The target is a DNA-binding MarR family transcriptional regulator from Paenibacillus.

Target sequence: MTQTVPQHQVNDALFSFLQSIYLFEQREVERFHVDWNEVYLLQLLIRYPGMRISEISNRMRVKDFVTSRMVTKLEKAGLANRITSKTDKRVVEVFITSEGRAKIQSIEDFNYSTVSSSLHHYTPEQIHMLLHTIGQLDTLLNLKPEGEDQHDHNHTKS

Starting minibinder sequence: SLFGAYLAKLFLIAFMIIMLGYLIKINEAAEEGDEEKYEKYKKLYEEMSELPKDFLENYERRMQ

In silico complex, binder last:
């Protein structure tokens, strides 16, 4: 006996996944004491050290005062520094610290170990399908990991 | 290295994509009247639906 899956059942499944992603993000904030915006900012600084606040704001698609507040929080946590430019004292450049790099590495290590330990519960077919799907994500959804996107060279006014 | 910070989240997204693919196959089988295909993808959907739960439980255990 075959029946089509009702649209509301599909929508419920989608909501359940989005809820799982949201709760996952909240658990990471609890463990690492940085939220996703702060992690993204730190990752941008790894890729593009010495950005000005306006350049960070453009990449993050937020206002300068939002970026400045985030940088201030990261400075207080020892994860980033503002450094006045030697060539123009009106220019402040932002750098990740060694502790900030270590924080990002800790997050990466934890995520990798979680995935690695989870794989023993999966069949080889499931593992292959998961890895294949992940490899297609940037194509399917036009997603790219931070720092691998080349379109940032087309600057818009900050 | 930037990819690695999102790896667990990418797995959750992959679960969602795969399960949606199975739902599409279930609907195709229902429209075709193909009972064997329908039961195949229904079973695959149900088996895959347990993986996100197991993944999140393991994640929570490791957070402790």
């Amino acid at each position: 006996m075959t029946q089509t899956v009702p649209q509301h059942q599909v929508n419920d499944a989608l909501f359940s996944f989005l809820q799982s992603i949201y709760l996952f993000e909240q658990r990471e904030v609890e463990r690492f004491h940085v939220d996703w915006n702060e992690v993204y900012l730190l990752q941008l600084l790894i890729r593009y050290p010495g950005m000005r606040i306006s350049e960070i704001s453009n990449r993050m698609r937020v206002k300068d005062f939002v970026t400045s507040r985030m940088v201030t929080k990261l400075e207080k946590a020892g994860l980033a520094n503002r450094i006045t430019s030697k060539t123009d004292k009106r220019v402040v450049e932002v750098f990740i610290t060694s502790e900030g790099r270590a924080k990002i590495q800790s997050i990466e290590d934890f995520n990798y170990s979680t995935v690695s330990s989870s794989l023993h519960h999966y069949t080889p077919e499931q593992i292959h399908m998961l890895l294949h799907t992940i490899g297609q994500l940037d194509t399917l959804l036009n997603l790219k990991p931070e720092g691998e996107d080349q379109h940032d060279h087309n600057h818009t006014k900050s | 290295s930037l990819f690695g910070a999102y790896l667990a989240k990418l797995f959750l997204i992959a679960f969602m994509i795969i399960m949606l693919g199975y739902l599409i196959k279930i609907n195709e089988a229902a429209e075709e009247g193909d009972e064997e295909k329908y039961e195949k993808y229904k079973k695959l959907y149900e088996e895959m639906s347990e993986l996100p739960k197991d993944f999140l439980e393991n994640y929570e255990r490791r957070m402790q």

All structures and binding changes described here are computed predictions, not laboratory measurements.

## Variant 1: A5K and A8Q

In the binder's first helix, A5 makes a backbone hydrogen bond to target N111, and A8 rests against target F24 and N111. The variant is a poorer predicted binder, and the starting sequence remains the working design. No reliable complex emerges. The longer polar side chains may fit badly here, but either could be responsible.

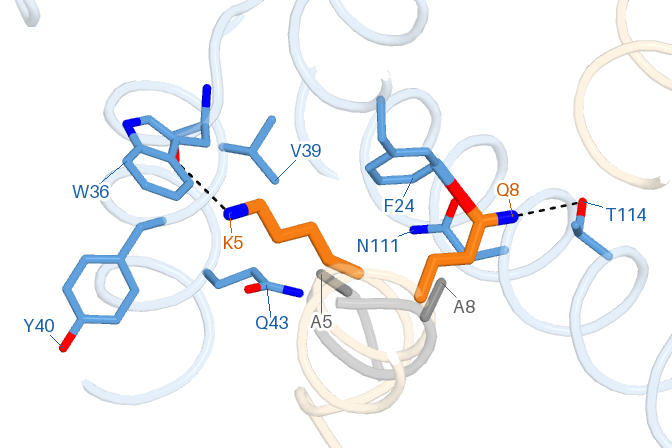
A5K and A8Q near target F24, W36 and N111, with old side chains in gray, new ones in orange and target residues in blue. In every panel, a dashed line is a polar contact in that particular model; the text follows the consensus of the predictions, so the two can differ.

## Variant 2: L7I and A14M

Binder L7 lies against target Y112 and V115, and A14 against target T133 and I134. The substitutions are predicted to diminish binding and are dropped. The binder's placement becomes uncertain. Both changes preserve hydrophobicity, so shape is the likelier problem: isoleucine branches close to the backbone, and methionine needs more room than alanine.

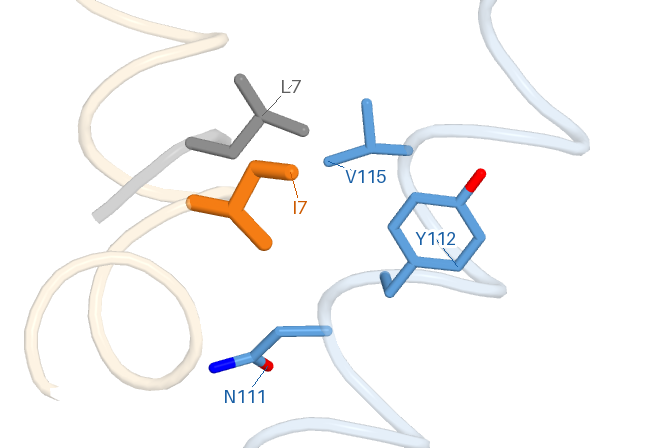
L7I beside target N111, Y112 and V115.

## Variant 3: Y6S and L10A

Binder Y6 touches target W36 and hydrogen-bonds to Q43, while L10 meets target I134 and L137. Predicted binding is essentially unchanged, and the working design stays. S6 retains target W36, A10 retains target I134, and binder F3 picks up target L137. The lost bulk seems dispensable, perhaps because F3 partly compensates.

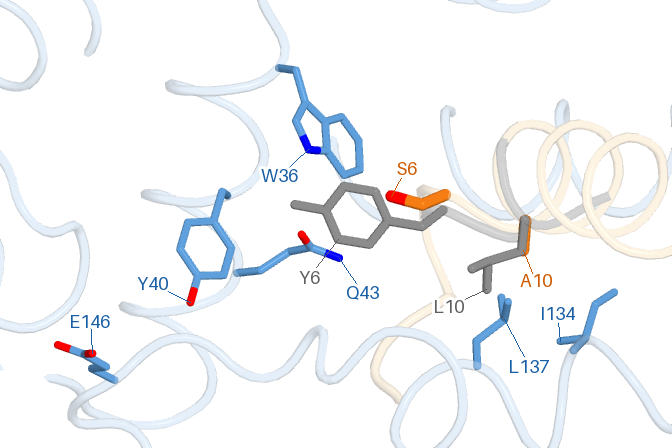
Y6S and L10A with target W36, Q43, I134 and L137.

## Variant 4: L2F and Y59F

Binder L2, in the opening loop, makes a backbone hydrogen bond to target Q43. In the second helix, Y59 sits among target F24, R27, F110 and T114 and hydrogen-bonds to E28. This variant is a better predicted binder and becomes the working design. F2 keeps its bond and adds contact with target Y40, while F59 keeps its neighbors but loses the bond. The new aromatic contact may help, as may a nonpolar ring between two target phenylalanines.

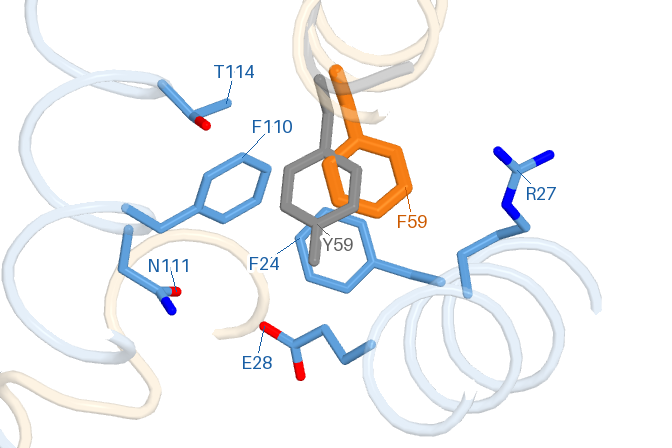
Y59F among target F24, R27, E28, F110 and T114.

## Variant 5: Y22M and F59Y

Binder Y22 only grazes target M129, and F59 lies among target F24, R27, F110 and T114. The pair is predicted to diminish binding greatly and is discarded. No dependable bound arrangement is found, so contacts offer no explanation. Tyrosine 59 is accommodated in the starting design, which cautions against blaming it alone.

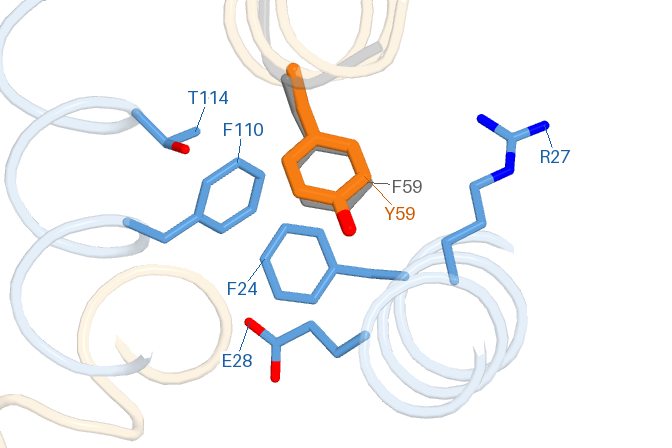
F59Y with target F24, R27, E28, F110 and T114.

## Variant 6: F11L and E60L

Binder F11 nestles among target V115, L119, L130, L131 and I134, and E60 forms a salt bridge with target R27. The result is a poorer predicted binder and is not kept. L11 reaches only target V115 and L130, and L60 touches target R27 without pairing with its charge. An underfilled hydrophobic patch and the missing salt bridge are both plausible causes.

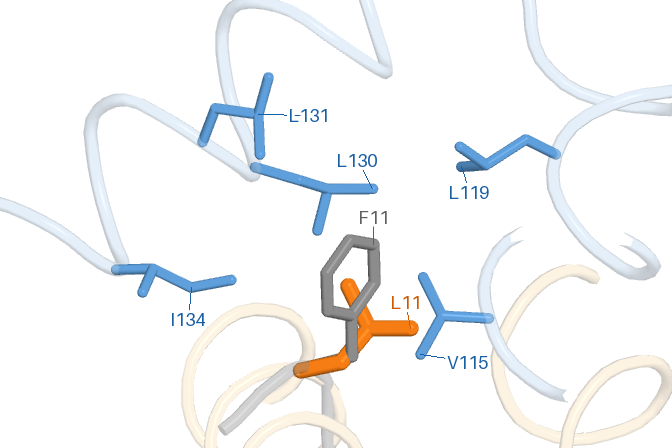
F11L with target V115, L119, L130, L131 and I134.

## Variant 7: A30E and M63Q

Binder A30 lies against T2, Q3 and T4 in the target's N-terminal tail, and M63 against target R27, R31 and F110. This is a far poorer predicted binder, so the working design stands. The complex cannot be modelled with confidence. Glutamate may crowd the tail, or glutamine may suit the target's F110 ring less well than methionine does.

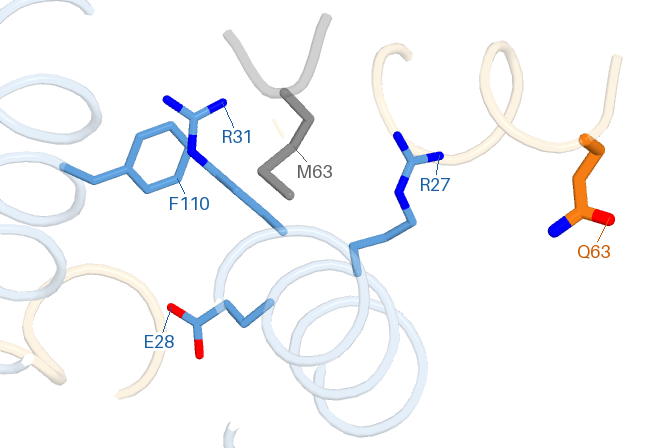
M63Q laid onto the earlier design's pose, near target R27, E28, R31 and F110.

## Variant 8: A5P and K9M

Binder A5 bonds through its backbone to target N111, and K9 now leans on target F24. Together the substitutions are predicted to boost binding, and both are carried forward. P5 preserves the bond and adds contacts with target V39, Q43, I107 and E108, while M9 meets target W36. Proline is often tolerated at the start of a helix, where its ring probably fills spare room. Methionine may also suit the aromatic surroundings better than charged lysine.

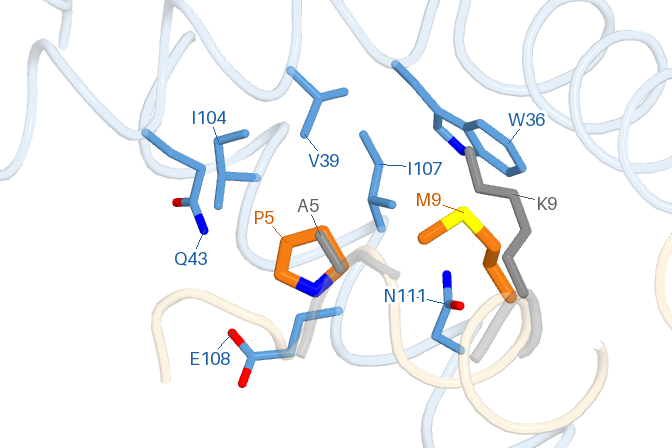
A5P and K9M with target W36, V39, Q43, I107, E108 and N111.

## Variant 9: F15Q and D54Q

Binder F15 contacts target Y122 and L130, while D54 just brushes target H121. The variant is a better predicted binder and replaces the working design. Q15 keeps both neighbors and hydrogen-bonds to target Y122, and Q54 lies against target H121 and bonds to it. Glutamine's reach and amide tip appear to suit these polar rings, though neither substitution can be credited alone.

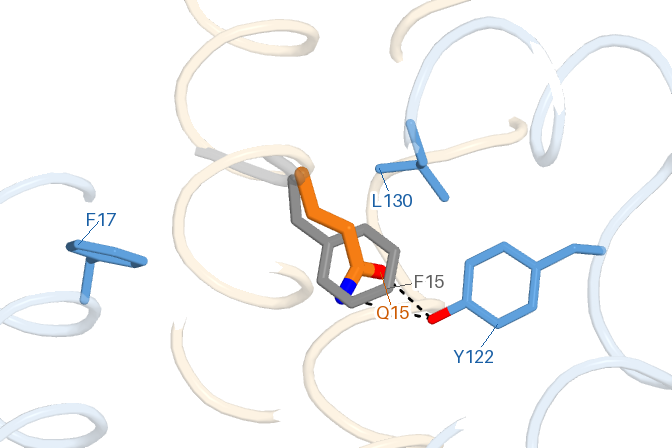
F15Q near target F17, Y122 and L130.

## Variant 10: L7W and I18S

Binder L7 touches target Y112 and V115 and makes a backbone hydrogen bond to N111. Binder I18 covers target M129 and L130. Predicted binding stays about level, and neither substitution is adopted. W7 extends to target L131 but lacks the backbone bond, while S18 gives up target L130. A gain at one site may cancel a loss at the other.

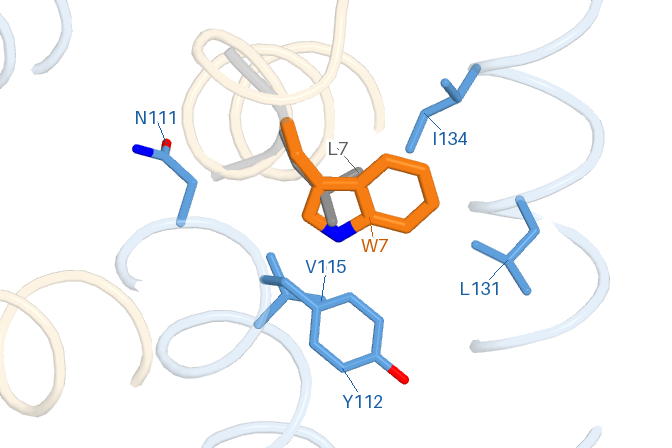
L7W with target N111, Y112, V115, L131 and I134.

## Variant 11: M16G and I24F

Binder M16 rests on target F17, whereas I24 has no lasting contact with the target. The variant is a comparable predicted binder, leaving the working design as it is. G16 hardly reaches target F17, and the new phenylalanine finds no steady partner. This suggests that the methionine contributes little.

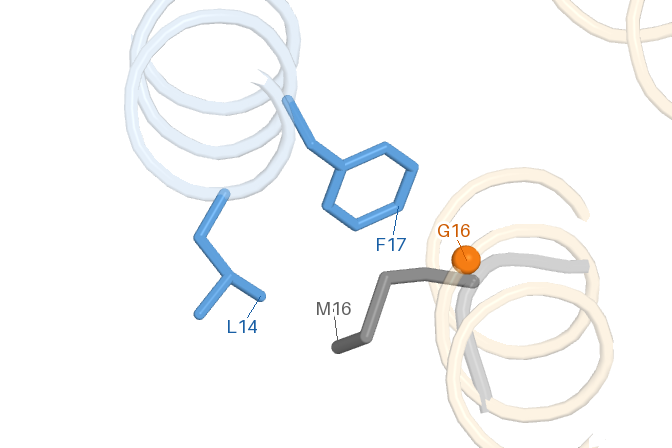
M16G beside target L14 and F17.

## Variant 12: L7W and M16G

Binder L7 still contacts target N111, Y112 and V115, and M16 still meets target F17. This combination is predicted to boost binding and becomes the working design. W7 holds the backbone bond to target N111 and spreads across Y112, V115, L131 and I134, while G16 makes little contact. The broad indole ring is the likelier source of the gain, this time with binder I18 intact. However, each substitution appears earlier in a neutral pair, so context seems to matter.

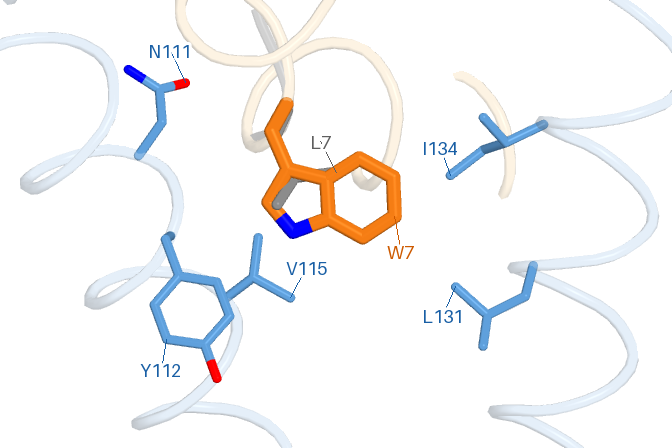
L7W among target N111, Y112, V115, L131 and I134.

## Variant 13: E35Q and M63W

Binder E35 touches target T2, and M63 lies among target R27, E28, R31 and F110. The variant is a much poorer predicted binder and is set aside. Q35 only skims target M1 and T2, while W63 keeps methionine's neighbors and adds target E30. A few contacts disappear elsewhere, including that of binder F59 with target E28. Tryptophan may disturb nearby packing, but these modest changes do not readily explain so large a drop.

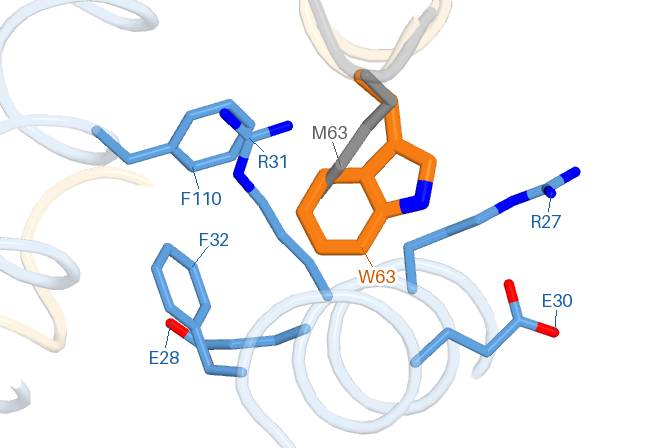
M63W with target R27, E28, E30, R31 and F110.

## Variant 14: I17L and N58Q

Binder I17 contacts target T133 and L137. Binder N58 hydrogen-bonds to target S117, S118 and the backbone of T114. The changes are predicted to diminish binding and are not retained. L17 loses target T133, and Q58 bonds only to target S117. The backbone bonds from binder W7 and A8 to target N111 also vanish. Glutamine's extra methylene probably misaligns its amide, although the lost packing may contribute too.

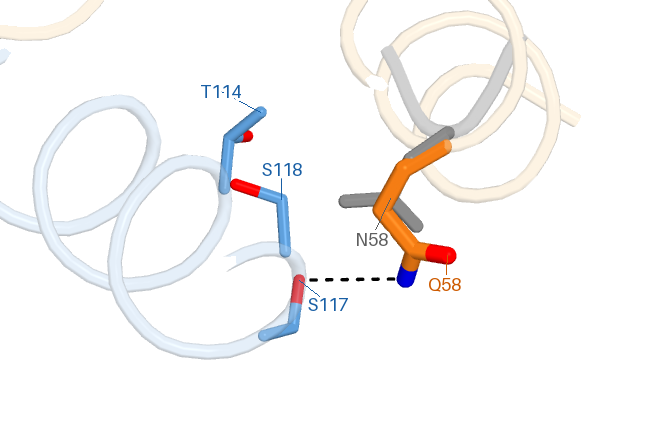
N58Q beside target T114, S117 and S118.

## Variant 15: W7V and Y22M

Binder W7 spans target N111, Y112, V115, L131 and I134, while Y22 makes glancing contact with target M129. The result is a poorer predicted binder, and the working design is kept. V7 loses target L131, I134 and the backbone bond to N111, although M22 settles against target M129. Valine is probably too short to bridge the patch, but Y22M also occurs in variant 5 and may share the blame.

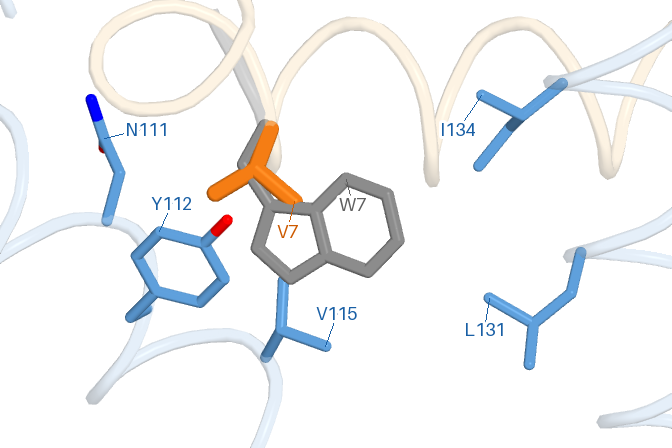
W7V with target N111, Y112, V115, L131 and I134.

## Variant 16: Q15Y and E60L

Binder Q15 hydrogen-bonds to target Y122 and touches L130, and E60 pairs with target R27. These substitutions are predicted to diminish binding sharply and are rejected. The binder has no well-defined placement. Leucine cannot form the salt bridge, and tyrosine may be unable to reproduce glutamine's bond. Both variants containing E60L fare worse, which implicates it without isolating it.

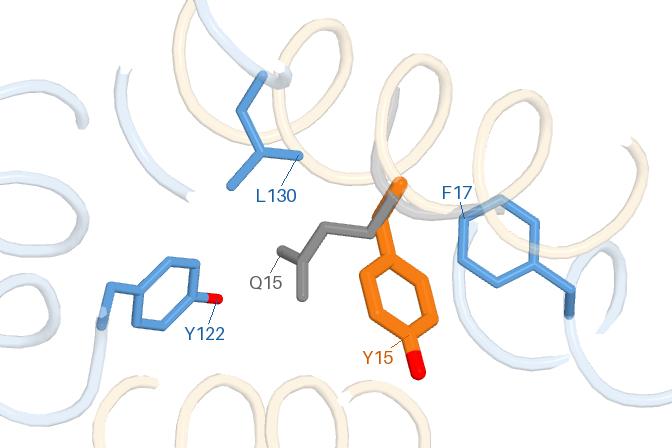
Q15Y near target F17, Y122 and L130.

## The final design

The best design is variant 12, a far better predicted binder than the starting sequence, with a confidently modelled interface. It carries L2F, A5P, L7W, K9M, F15Q, M16G, D54Q and Y59F.

Final sequence: SFFGPYWAMLFLIAQGIIMLGYLIKINEAAEEGDEEKYEKYKKLYEEMSELPKQFLENFERRMQ

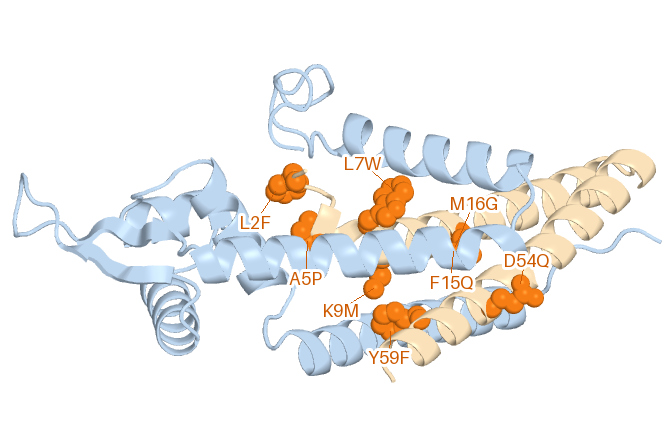
The whole final complex, with the target in pale blue, the binder in pale orange and side chains that differ from the start as orange spheres.

## What the target wants from a binder

Because substitutions come in pairs, preferences at single positions are inferences. Along the binder's first helix, the predictions favor large aromatic residues at 7 and 11, covering the target's hydrophobic surface around V115, L119, L130, L131 and I134. Nearby they favor phenylalanine at 2 against target Y40, compact proline and alanine at 5 and 8 beside target N111, and methionine at 9 against target F24 and W36. In the second helix, phenylalanine at 59 and methionine at 63 suit the surface around target R27 and F110.

The favored polar contacts depend on reach and charge: glutamines at binder positions 15 and 54 for target Y122 and H121, the shorter asparagine at 58 for target T114, S117 and S118, and glutamate at 60 for target R27. Bulk at binder positions 6, 10 and 16 appears less important.

The predictions argue against isoleucine or valine at binder position 7, a smaller residue at 11, a longer amide at 58 and loss of the charge at 60. They also suggest caution in enlarging the binder's alanines at 8, 14 and 30 or replacing its Y22 or M63.